Minibinder substitutions against DNA polymerase III subunit delta'

A loop tyrosine is the landmark of this site on DNA polymerase III subunit delta' from Coxiellaceae, alongside helices bearing both hydrophobic and basic side chains. All structures and binding effects described here came from a prediction model, not from experiments.

Target sequence: MIYPWQQTQWQEILTRYRQGRLPHALLLTGSPGLGKFDFAKAVAEFILCEAQDGGVCGSCRGCQLFRAGNHPDFFKLIPEEKSKNIKIAQIRELMNALNQTAQHDGYQVAIIYPAEAMNRAAANAFLKTLEEPCGQIFLILISHQPGALLPTILSRCQRLAFTASANEPTVQWLQKQIEGDRREAIQLLTAASYAPLQALQLKSLNYTEVRDRLLQLIINLTAQRENAVSVAGTLLKEDLPFVLQVLILIAMDLLRLQLKATNFVVNSDQLILLQELSTALPQNKIMLLLQELQEAWRLTKNSLSVNTQLLLEDLFLIL

Starting binder: MSDNQEFGLSLLFLPEDEIDFDEYTDEELADMGAKMFGIEPKGDLEAAAKKFKKVLKEFLKKR

In silico complex, binder last:
């Protein structure tokens, strides 16, 4: 699937392909939530499509096999379930599969996602494939952090950058997906750092309702109408990483207001409540809260046995 | 949930003169700017990165 914000990159691929100038390796870059993996799959399906009529036909053997997830010339490398890394054994298996003759006189396509998950040994082994590709190989690397990649990998790939924006096609697409108005779509995009798929995820998690509830709880805590234990108890059914994300956004807005950066406030539809809170809370408390929120978020990402009640209590006691 | 939520937050706790922006690509700086300050890249990552660096420096001076 090619999203509206990806159309320029798609046309560049089509043009280079028709001119016989498509390189053997692409590097798709940009923040998460821009649909880079969906784009990479669309390119792979296009290259493996037997019709080659300037688009994916959807009916040939190649398209049917690709859509069923069974195309013998398509490979996908992602981190193994127990690991955050793509290991050298996975690269060696890919290289062995690529060296065995393709079932067709055609391309073999591999997606490496995320490319920065290759450890140093895997990345060095992969360089051989980039330097001396066997047969008709097309490699698509996807990265959220291109600065973490070996410079030798970066120099051998054609970069295709995706950027976040609240441009009209993106806003209209999001409005349809959330079944909402333009104002809501822009609010969600801003909260998602202009990544449309992240904005859609925020809608599915009821961002605006959870954010408004958290704002009211923080107001009640600051006014001493609630205590940290009670507030934490009301949040135990919520997704903890999501609650932490929303709290970080709120705390950043409070800091922005204290530093007279009002034009950078993300939750501008709640500006009055945010101004009241920013006046009531000293900056050192907001800074401490941000620091502890970042640490709490890191702990939840490591899947440790965290006592959610105590973690939230400790956060709310700062206020 | 996004795994890049911590980009830029640690920079808030550093002295301005200890930040080495050359450790980051324009793409990373633009992403930090969008997350920290709502700076929209608008298809120009270099400009967004420059704006982020300027805004962050002013922010840290006021802190």
């Amino acid at each position: 699937m090619i999203y509206p914000w990806q159309q320029t990159q798609w046309q560049e691929i089509l043009t280079r392909y028709r001119q016989g100038r498509l390189p053997h390796a692409l590097l798709l870059t940009g923040s998460p939530g821009l649909g880079k993996f969906d784009f990479a799959k669309a390119v792979a399906e296009f290259i493996l499509c037997e019709a080659q009529d300037g688009g994916v036909c959807g009916s040939c053997r190649g398209c049917q096999l690709f859509r069923a997830g069974n195309h013998p010339d398509f490979f996908k490398l992602i981190p193994e379930e127990k690991s955050k890394n793509i290991k050298i054994a996975q690269i060696r298996e890919l290289m062995n599969a690529l060296n065995q003759t393709a079932q067709h006189d055609g391309y073999q396509v591999a997606i490496i996602y995320p490319a920065e998950a290759m450890n140093r040994a895997a990345a060095n082994a992969f360089l051989k494939t980039l330097e001396e590709p066997c047969g008709q190989i097309f490699l698509i690397l996807i990265s959220h952090q291109p600065g973490a990649l070996l410079p030798t990998i970066l120099s051998r790939c054609q970069r295709l950058a995706f950027t976040a924006s609240a441009n009209e096609p993106t806003v209209q697409w999001l409005q349809k997906q959330i079944e909402g108005d333009r104002r809501e779509a822009i609010q969600l995009l801003t909260a998602a750092s202009y990544a449309p798929l992240q904005a859609l995820q925020l809608k599915s998690l009821n961002y605006t309702e959870v954010r408004d509830r958290l704002l009211q709880l923080i107001i009640n805590l600051t006014a001493q109408r609630e205590n940290a234990v009670s507030v934490a108890g009301t949040l135990l059914k919520e997704d903890l990483p999501f609650v932490l994300q929303v709290l970080i956004l709120i705390a950043m807005d409070l800091l922005r207001l204290q530093l007279k950066a009002t034009n950078f406030v993300v939750n501008s539809d709640q500006l009055i409540l945010l101004q009241e809170l920013s006046t009531a809370l000293p900056q050192n408390k907001i800074m401490l809260l941000l620091q502890e929120l970042q640490e709490a978020w890191r702990l939840t990402k490591n899947s440790l046995s965290v006592n959610t009640q105590l973690l939230l209590e400790d956060l709310f006691l700062i206020l | 949930m996004s795994d890049n939520q911590e980009f830029g937050l640690s920079l808030l706790f550093l002295p301005e003169d200890e930040i080495d922006f050359d450790e980051y690509t324009d793409e990373e700086l633009a992403d930090m700017g969008a997350k920290m300050f709502g700076i929209e890249p608008k298809g120009d990552l270099e400009a967004a990165a420059k704006k982020f660096k300027k805004v962050l420096k002013e922010f840290l001076k006021k802190r």

The starting binder had three helices. The first lay against the target's Met252 and Gln294, the second ran into a loop beside the target's Tyr194, and the third met the target's Leu259 and Phe264. Each mutant was made from the best design so far and compared with it.

With Val55→Phe + Lys62→Arg, both in the third helix, predicted binding was much weaker. Val55 had rested on the target's Phe264, and Lys62 on its Leu259. The mutant had no reliable pose, so crowding by the larger side chains is only a possible explanation. The starting design was retained.

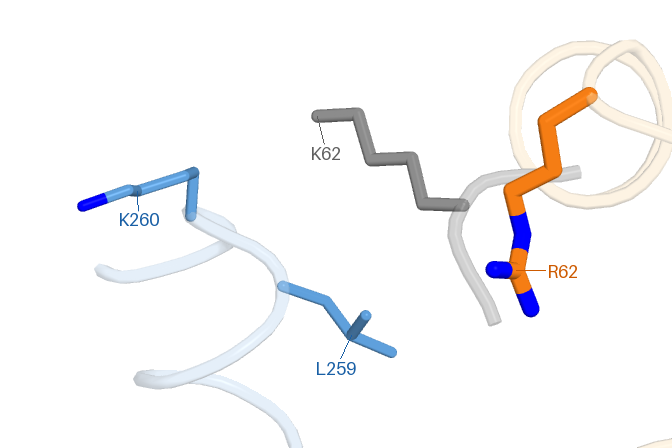
Lys62→Arg near the target's Leu259 and Lys260, overlaid on the earlier pose, with the old side chain gray, the new one orange and target residues blue. Dashes in these pictures mark polar contacts in a single prediction; a bond that most other predictions lack is treated as absent in the text.

Ser10→Asp + Gly38→Ala was predicted to boost binding. In the first helix, Ser10 had only grazed the target's Gln294, whereas aspartate hydrogen-bonded to it and formed a salt bridge with the target's Arg298. Loop residue 38 kept its backbone hydrogen bond to the target's Tyr194, and alanine may have steadied that loop. Either substitution could have contributed, and both were carried forward.

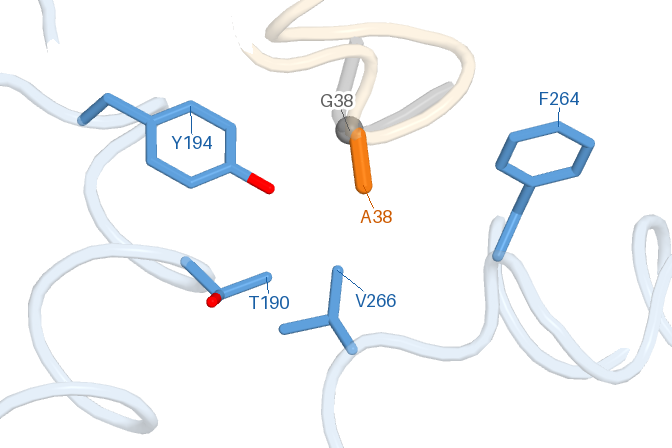
Gly38→Ala near the target's Thr190, Tyr194, Phe264 and Val266.

Phe7→Leu + Met36→Leu + Ala38→Gly + Glu40→Asp was computed to be unfavorable. In the first helix, Leu7 lost the phenylalanine's packing against the target's Gln245, Ile248 and Trp297, while Leu36 in the second helix gained contact with its Met252. In the loop, Gly38 preserved the bond to the target's Tyr194, but the shorter Asp40 lost the one to the backbone of its Ala166. No single cause could be separated out, and the set was dropped.

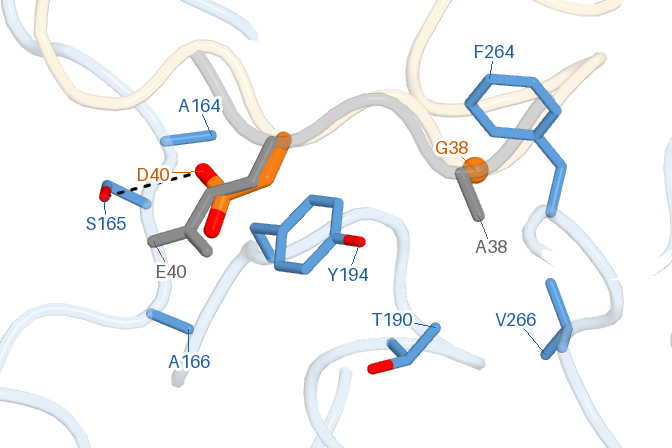
Glu40→Asp and Ala38→Gly near the target's Ser165, Ala166 and Tyr194.

Predicted binding was weaker for Asp31→Glu + Ala38→Gly. The longer Glu31, in the second helix, settled against the target's Ser31, which aspartate had hardly reached, and Gly38 still bonded to the target's Tyr194. These contacts did not explain the decline, though glycine may have loosened the loop. Ala38 stayed.

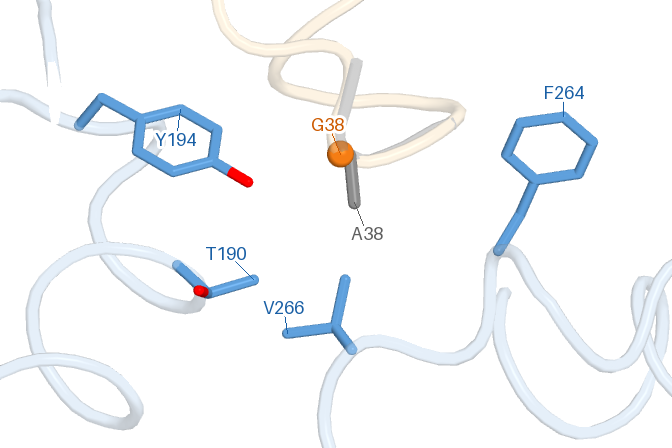
Ala38→Gly near the target's Thr190, Tyr194, Phe264 and Val266.

Asp3→Leu + Ala38→Trp was predicted to diminish binding. Position 3, early in the first helix, made only glancing contact with either side chain. Trp38 kept the bond to the target's Tyr194, spread across its Thr190, Tyr194, Phe264 and Val266, and hydrogen-bonded to the Phe264 backbone. The added contact did not account for the result, but the large ring may have strained the loop, or the lost charge may have mattered. Neither substitution was kept.

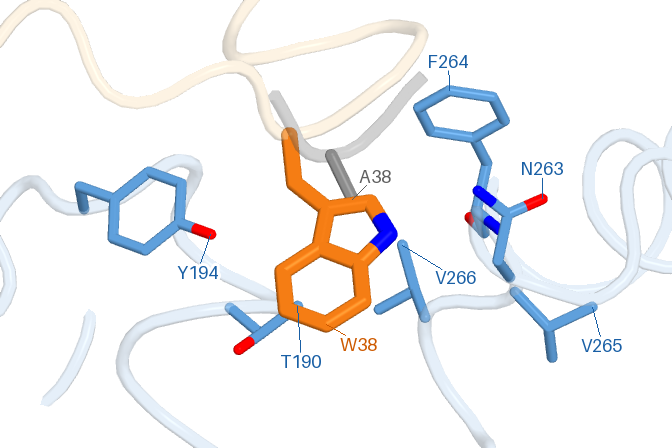
Ala38→Trp among the target's Thr190, Tyr194, Phe264 and Val266.

For Asp10→Glu + Glu40→His, predicted binding was weaker. Glu10 retained the salt bridge to the target's Arg298 but lost the hydrogen bond to its Gln294, as did the neighboring binder Leu9. His40 preserved the loop's packing but gave up the hydrogen bond to the target's Ser165. Aspartate's shorter reach may suit position 10, although both positions lost polar contacts. The pair was discarded.

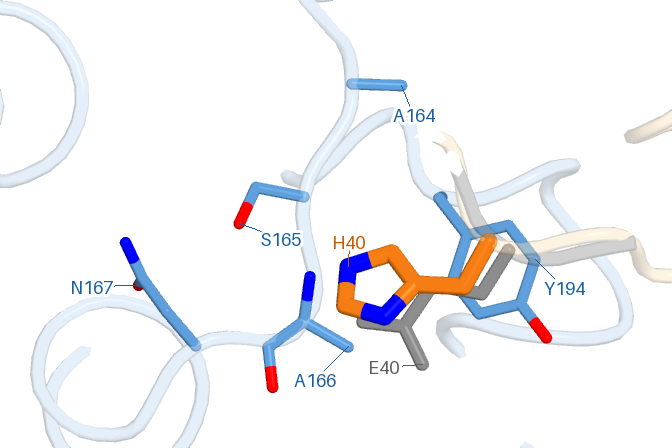
Glu40→His beside the target's Ser165, Ala166 and Tyr194.

Asp3→Phe + Leu9→His + Leu12→Thr + Thr25→Asp was computed to be unfavorable. The pose shifted, with Phe3 entering a patch around the target's Phe242 and Trp297, His9 hydrogen-bonding to its Ser193 and Gln245, and loop residue Asp25 pairing with its Arg159. However, Thr12 lost the leucine's contact with the target's Met252, and binder Asp10 and Phe13 let go of the target's Gln294 and Met287, respectively. Making the first helix's hydrophobic face polar probably cost more than the new contacts returned, and none of this was adopted.

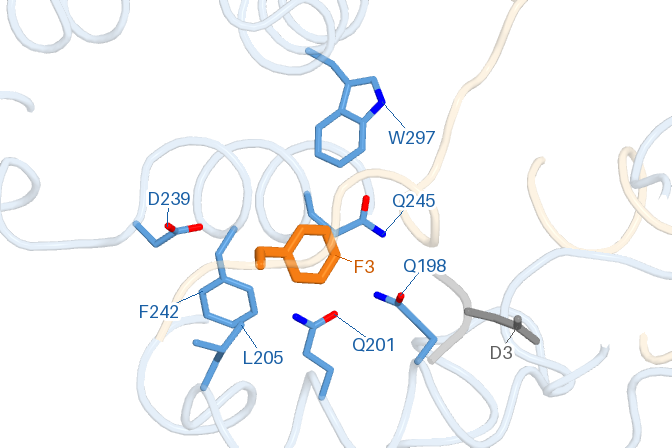
Asp3→Phe near the target's Phe242, Gln245 and Trp297, with the old binder overlaid on the new pose.

Predicted binding was much stronger with Lys35→Phe + Met36→Leu + Glu40→Asp + Leu45→Asn. In the second helix, Phe35 and Leu36 kept their backbone hydrogen bonds to the target's Arg256 and added packing against its Ile248 and Met252, respectively. Asp40 held the target's Ala166 backbone and Tyr194 but lost its Ser165, while Asn45 in the third helix, like leucine, only brushed the target's Thr163.

Elsewhere, binder Met1 reached the target's Ile248 and binder Asn4 bonded to its His144 backbone, while binder Phe7 lost its packing. Better hydrophobic coverage is a plausible reason for the gain, and removing Lys35 from beside the target's Arg256 may have eased repulsion. No substitution was isolated, and all four were carried forward.

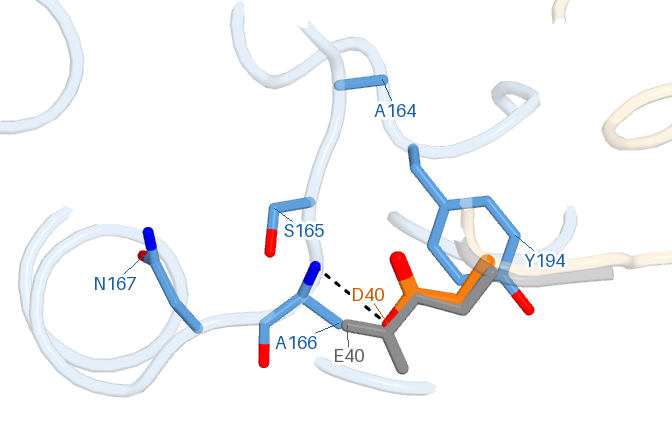
Glu40→Asp beside the target's Ser165, Ala166 and Tyr194.

Gly8→Ala + Asp31→Glu was predicted to boost binding. Position 8 had no persistent target contact in either form, position 31 stayed against the target's Ser31, and binder Glu6 lost its salt bridge to the target's Arg298. The contacts offered no explanation, but alanine and glutamate both favor helices more than the residues they replaced. Both were kept. Glu31's presence here also suggested that Gly38 was the liability in their earlier pairing, though the backgrounds differed.

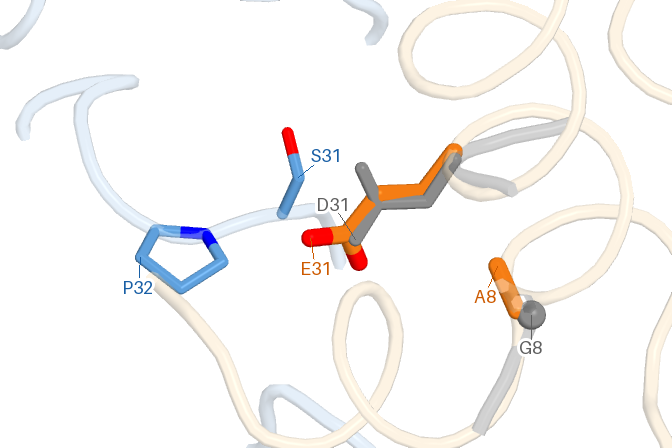
Asp31→Glu and Gly8→Ala, with the target's Ser31 and Pro32.

Phe7→Leu + Leu14→Lys left predicted binding about the same. By now position 7 only skimmed the target's Gln145, with either side chain, and loop position 14 made no lasting contact. Neither seemed to bear much of the interface, and the best design so far stood.

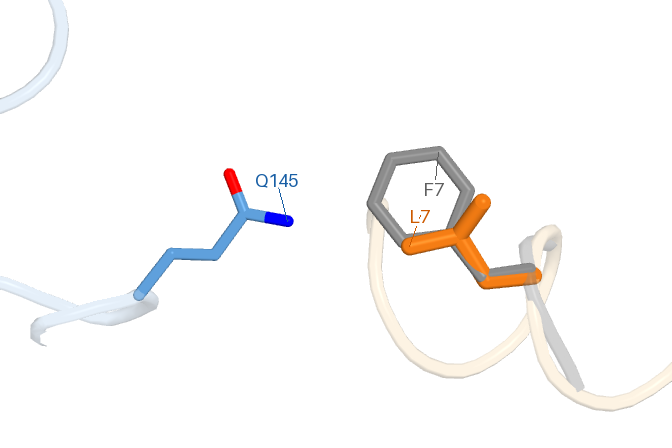
Phe7→Leu near the target's Gln145.

Phe7→Leu + Gly33→Ala was computed to be roughly neutral. Leu7 again just grazed the target's Gln145, and position 33 in the second helix had no regular target partner before or after. Replacing a helical glycine was evidently no guarantee of a gain, and the pair was not adopted.

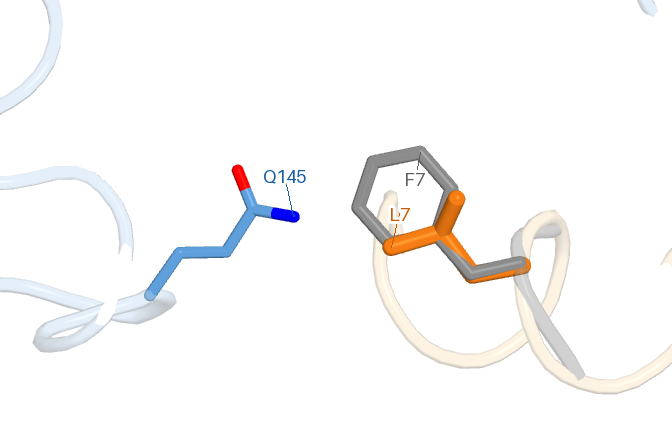
Phe7→Leu beside the target's Gln145.

Glu28→Tyr + Asp40→Val was predicted to diminish binding. Glu28, in the second helix, had lain against the target's Gln145 and Pro146 and hydrogen-bonded to its Gly147 backbone, and tyrosine kept none of this. Val40 still touched the target's Tyr194 but lost its Ser165 and the bond to its Ala166 backbone. Carboxylates readily accept hydrogen bonds from backbone amides, which may explain the preference for the original pair. Both acids stayed.

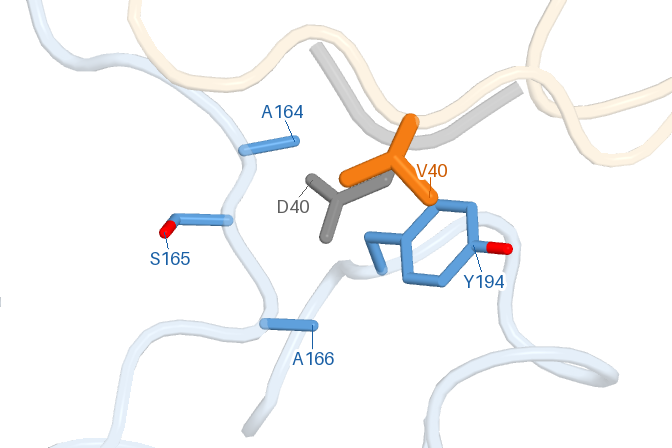
Asp40→Val near the target's Ser165, Ala166 and Tyr194.

Predicted binding was weaker with Glu31→Phe + Lys62→Leu. Phe31 extended its contact from the target's Ser31 to its Ser193, while binder Gln5 lost its hydrogen bond to that same Ser193. Leu62 still lay on the target's Leu259 but no longer bonded to its backbone. Trading polar bonds for nonpolar contact probably hurt, and the mutant was set aside.

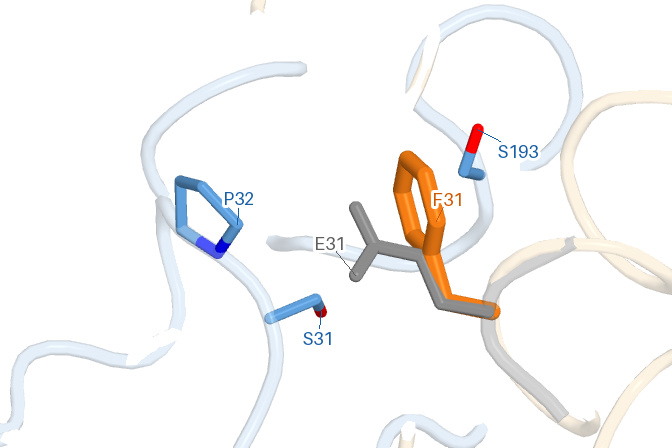
Glu31→Phe near the target's Ser31, Pro32 and Ser193.

Glu31→Arg + Asp44→Glu was computed to be strongly unfavorable. Glu31 had rested on the target's Ser31, whereas loop residue Asp44 had no consistent partner. The charge reversal was the likelier culprit, but the mutant could not be placed with confidence, so this remained an inference. Neither substitution was retained.

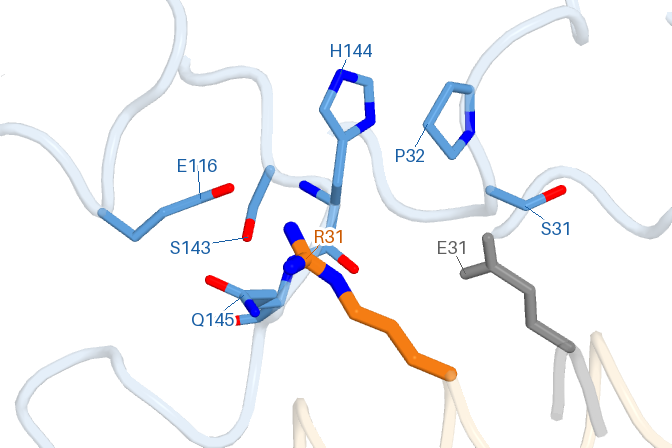
Glu31→Arg near the target's Ser31, Glu116 and His144, overlaid on the earlier pose.

With Asp10→Asn + Asp40→Tyr, predicted binding was much weaker. Asn10 kept the hydrogen bond to the target's Gln294 but, being neutral, lost the salt bridge to its Arg298. Tyr40 retained the loop contacts and added a bond to the target's Asn167 backbone. The missing salt bridge was the visible loss, although removing the acid at position 40 may also have counted. The pair was dropped.

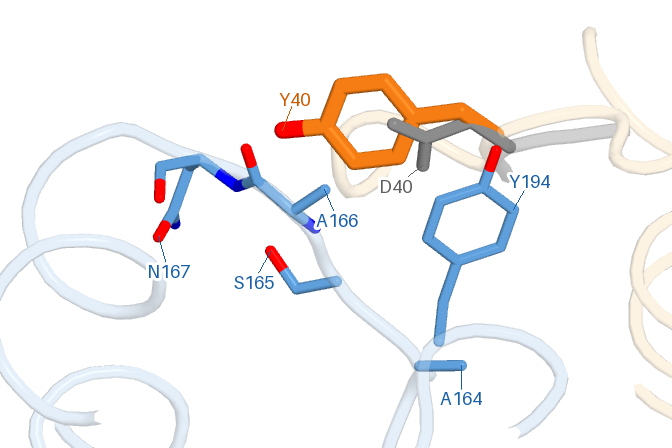
Asp40→Tyr beside the target's Ser165, Ala166, Asn167 and Tyr194.

The best design overall carried Gly8→Ala + Ser10→Asp + Asp31→Glu + Lys35→Phe + Met36→Leu + Gly38→Ala + Glu40→Asp + Leu45→Asn. Its predicted binding was much stronger than the starting design's, with a confidently modelled interface.

Final binder: MSDNQEFALDLLFLPEDEIDFDEYTDEELAEMGAFLFAIDPKGDNEAAAKKFKKVLKEFLKKR

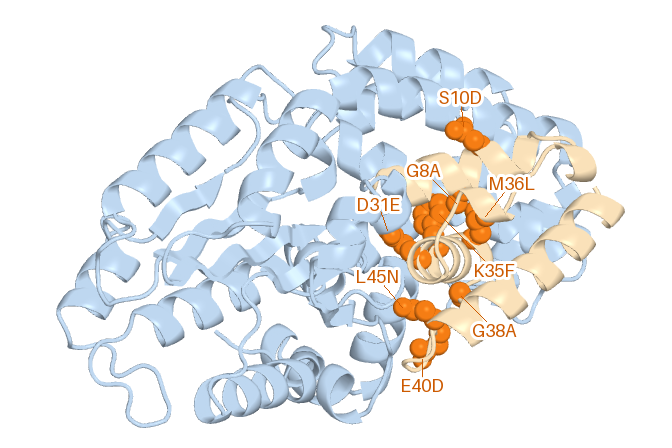
The final complex, with the target pale blue, the binder pale orange and side chains that differ from the start as orange spheres.

The predictions favored a hydrophobic center, with binder Leu9, Leu12 and Leu36 on the target's Met252, binder Phe13 on its Met287 and Leu290, and binder Val55 and Phe59 on its Phe264 and Leu259, respectively. Binder Phe35 and Leu36 also anchored the target's Arg256 through their backbones. Around this center they favored acids: binder Asp10 at the target's Gln294 and Arg298, Glu27 at its Arg159, Glu28 at its Gly147 backbone, and Asp40 at its Ala166 backbone. They also preferred binder Ala38 beside the target's Tyr194, an acid at binder position 31, and lysine at 62.

Since substitutions always came in groups, the cautions are inferences too. On the binder, the predictions argued against polar residues at 9 and 12, lengthening or neutralizing Asp10, glycine or tryptophan at 38, added bulk at 55, and replacing the acids at 28, 31 and 40 with uncharged or basic residues. Large aromatics that added contacts at the expense of charged groups repeatedly accompanied weaker predicted binding, with Phe35 in the hydrophobic center the exception.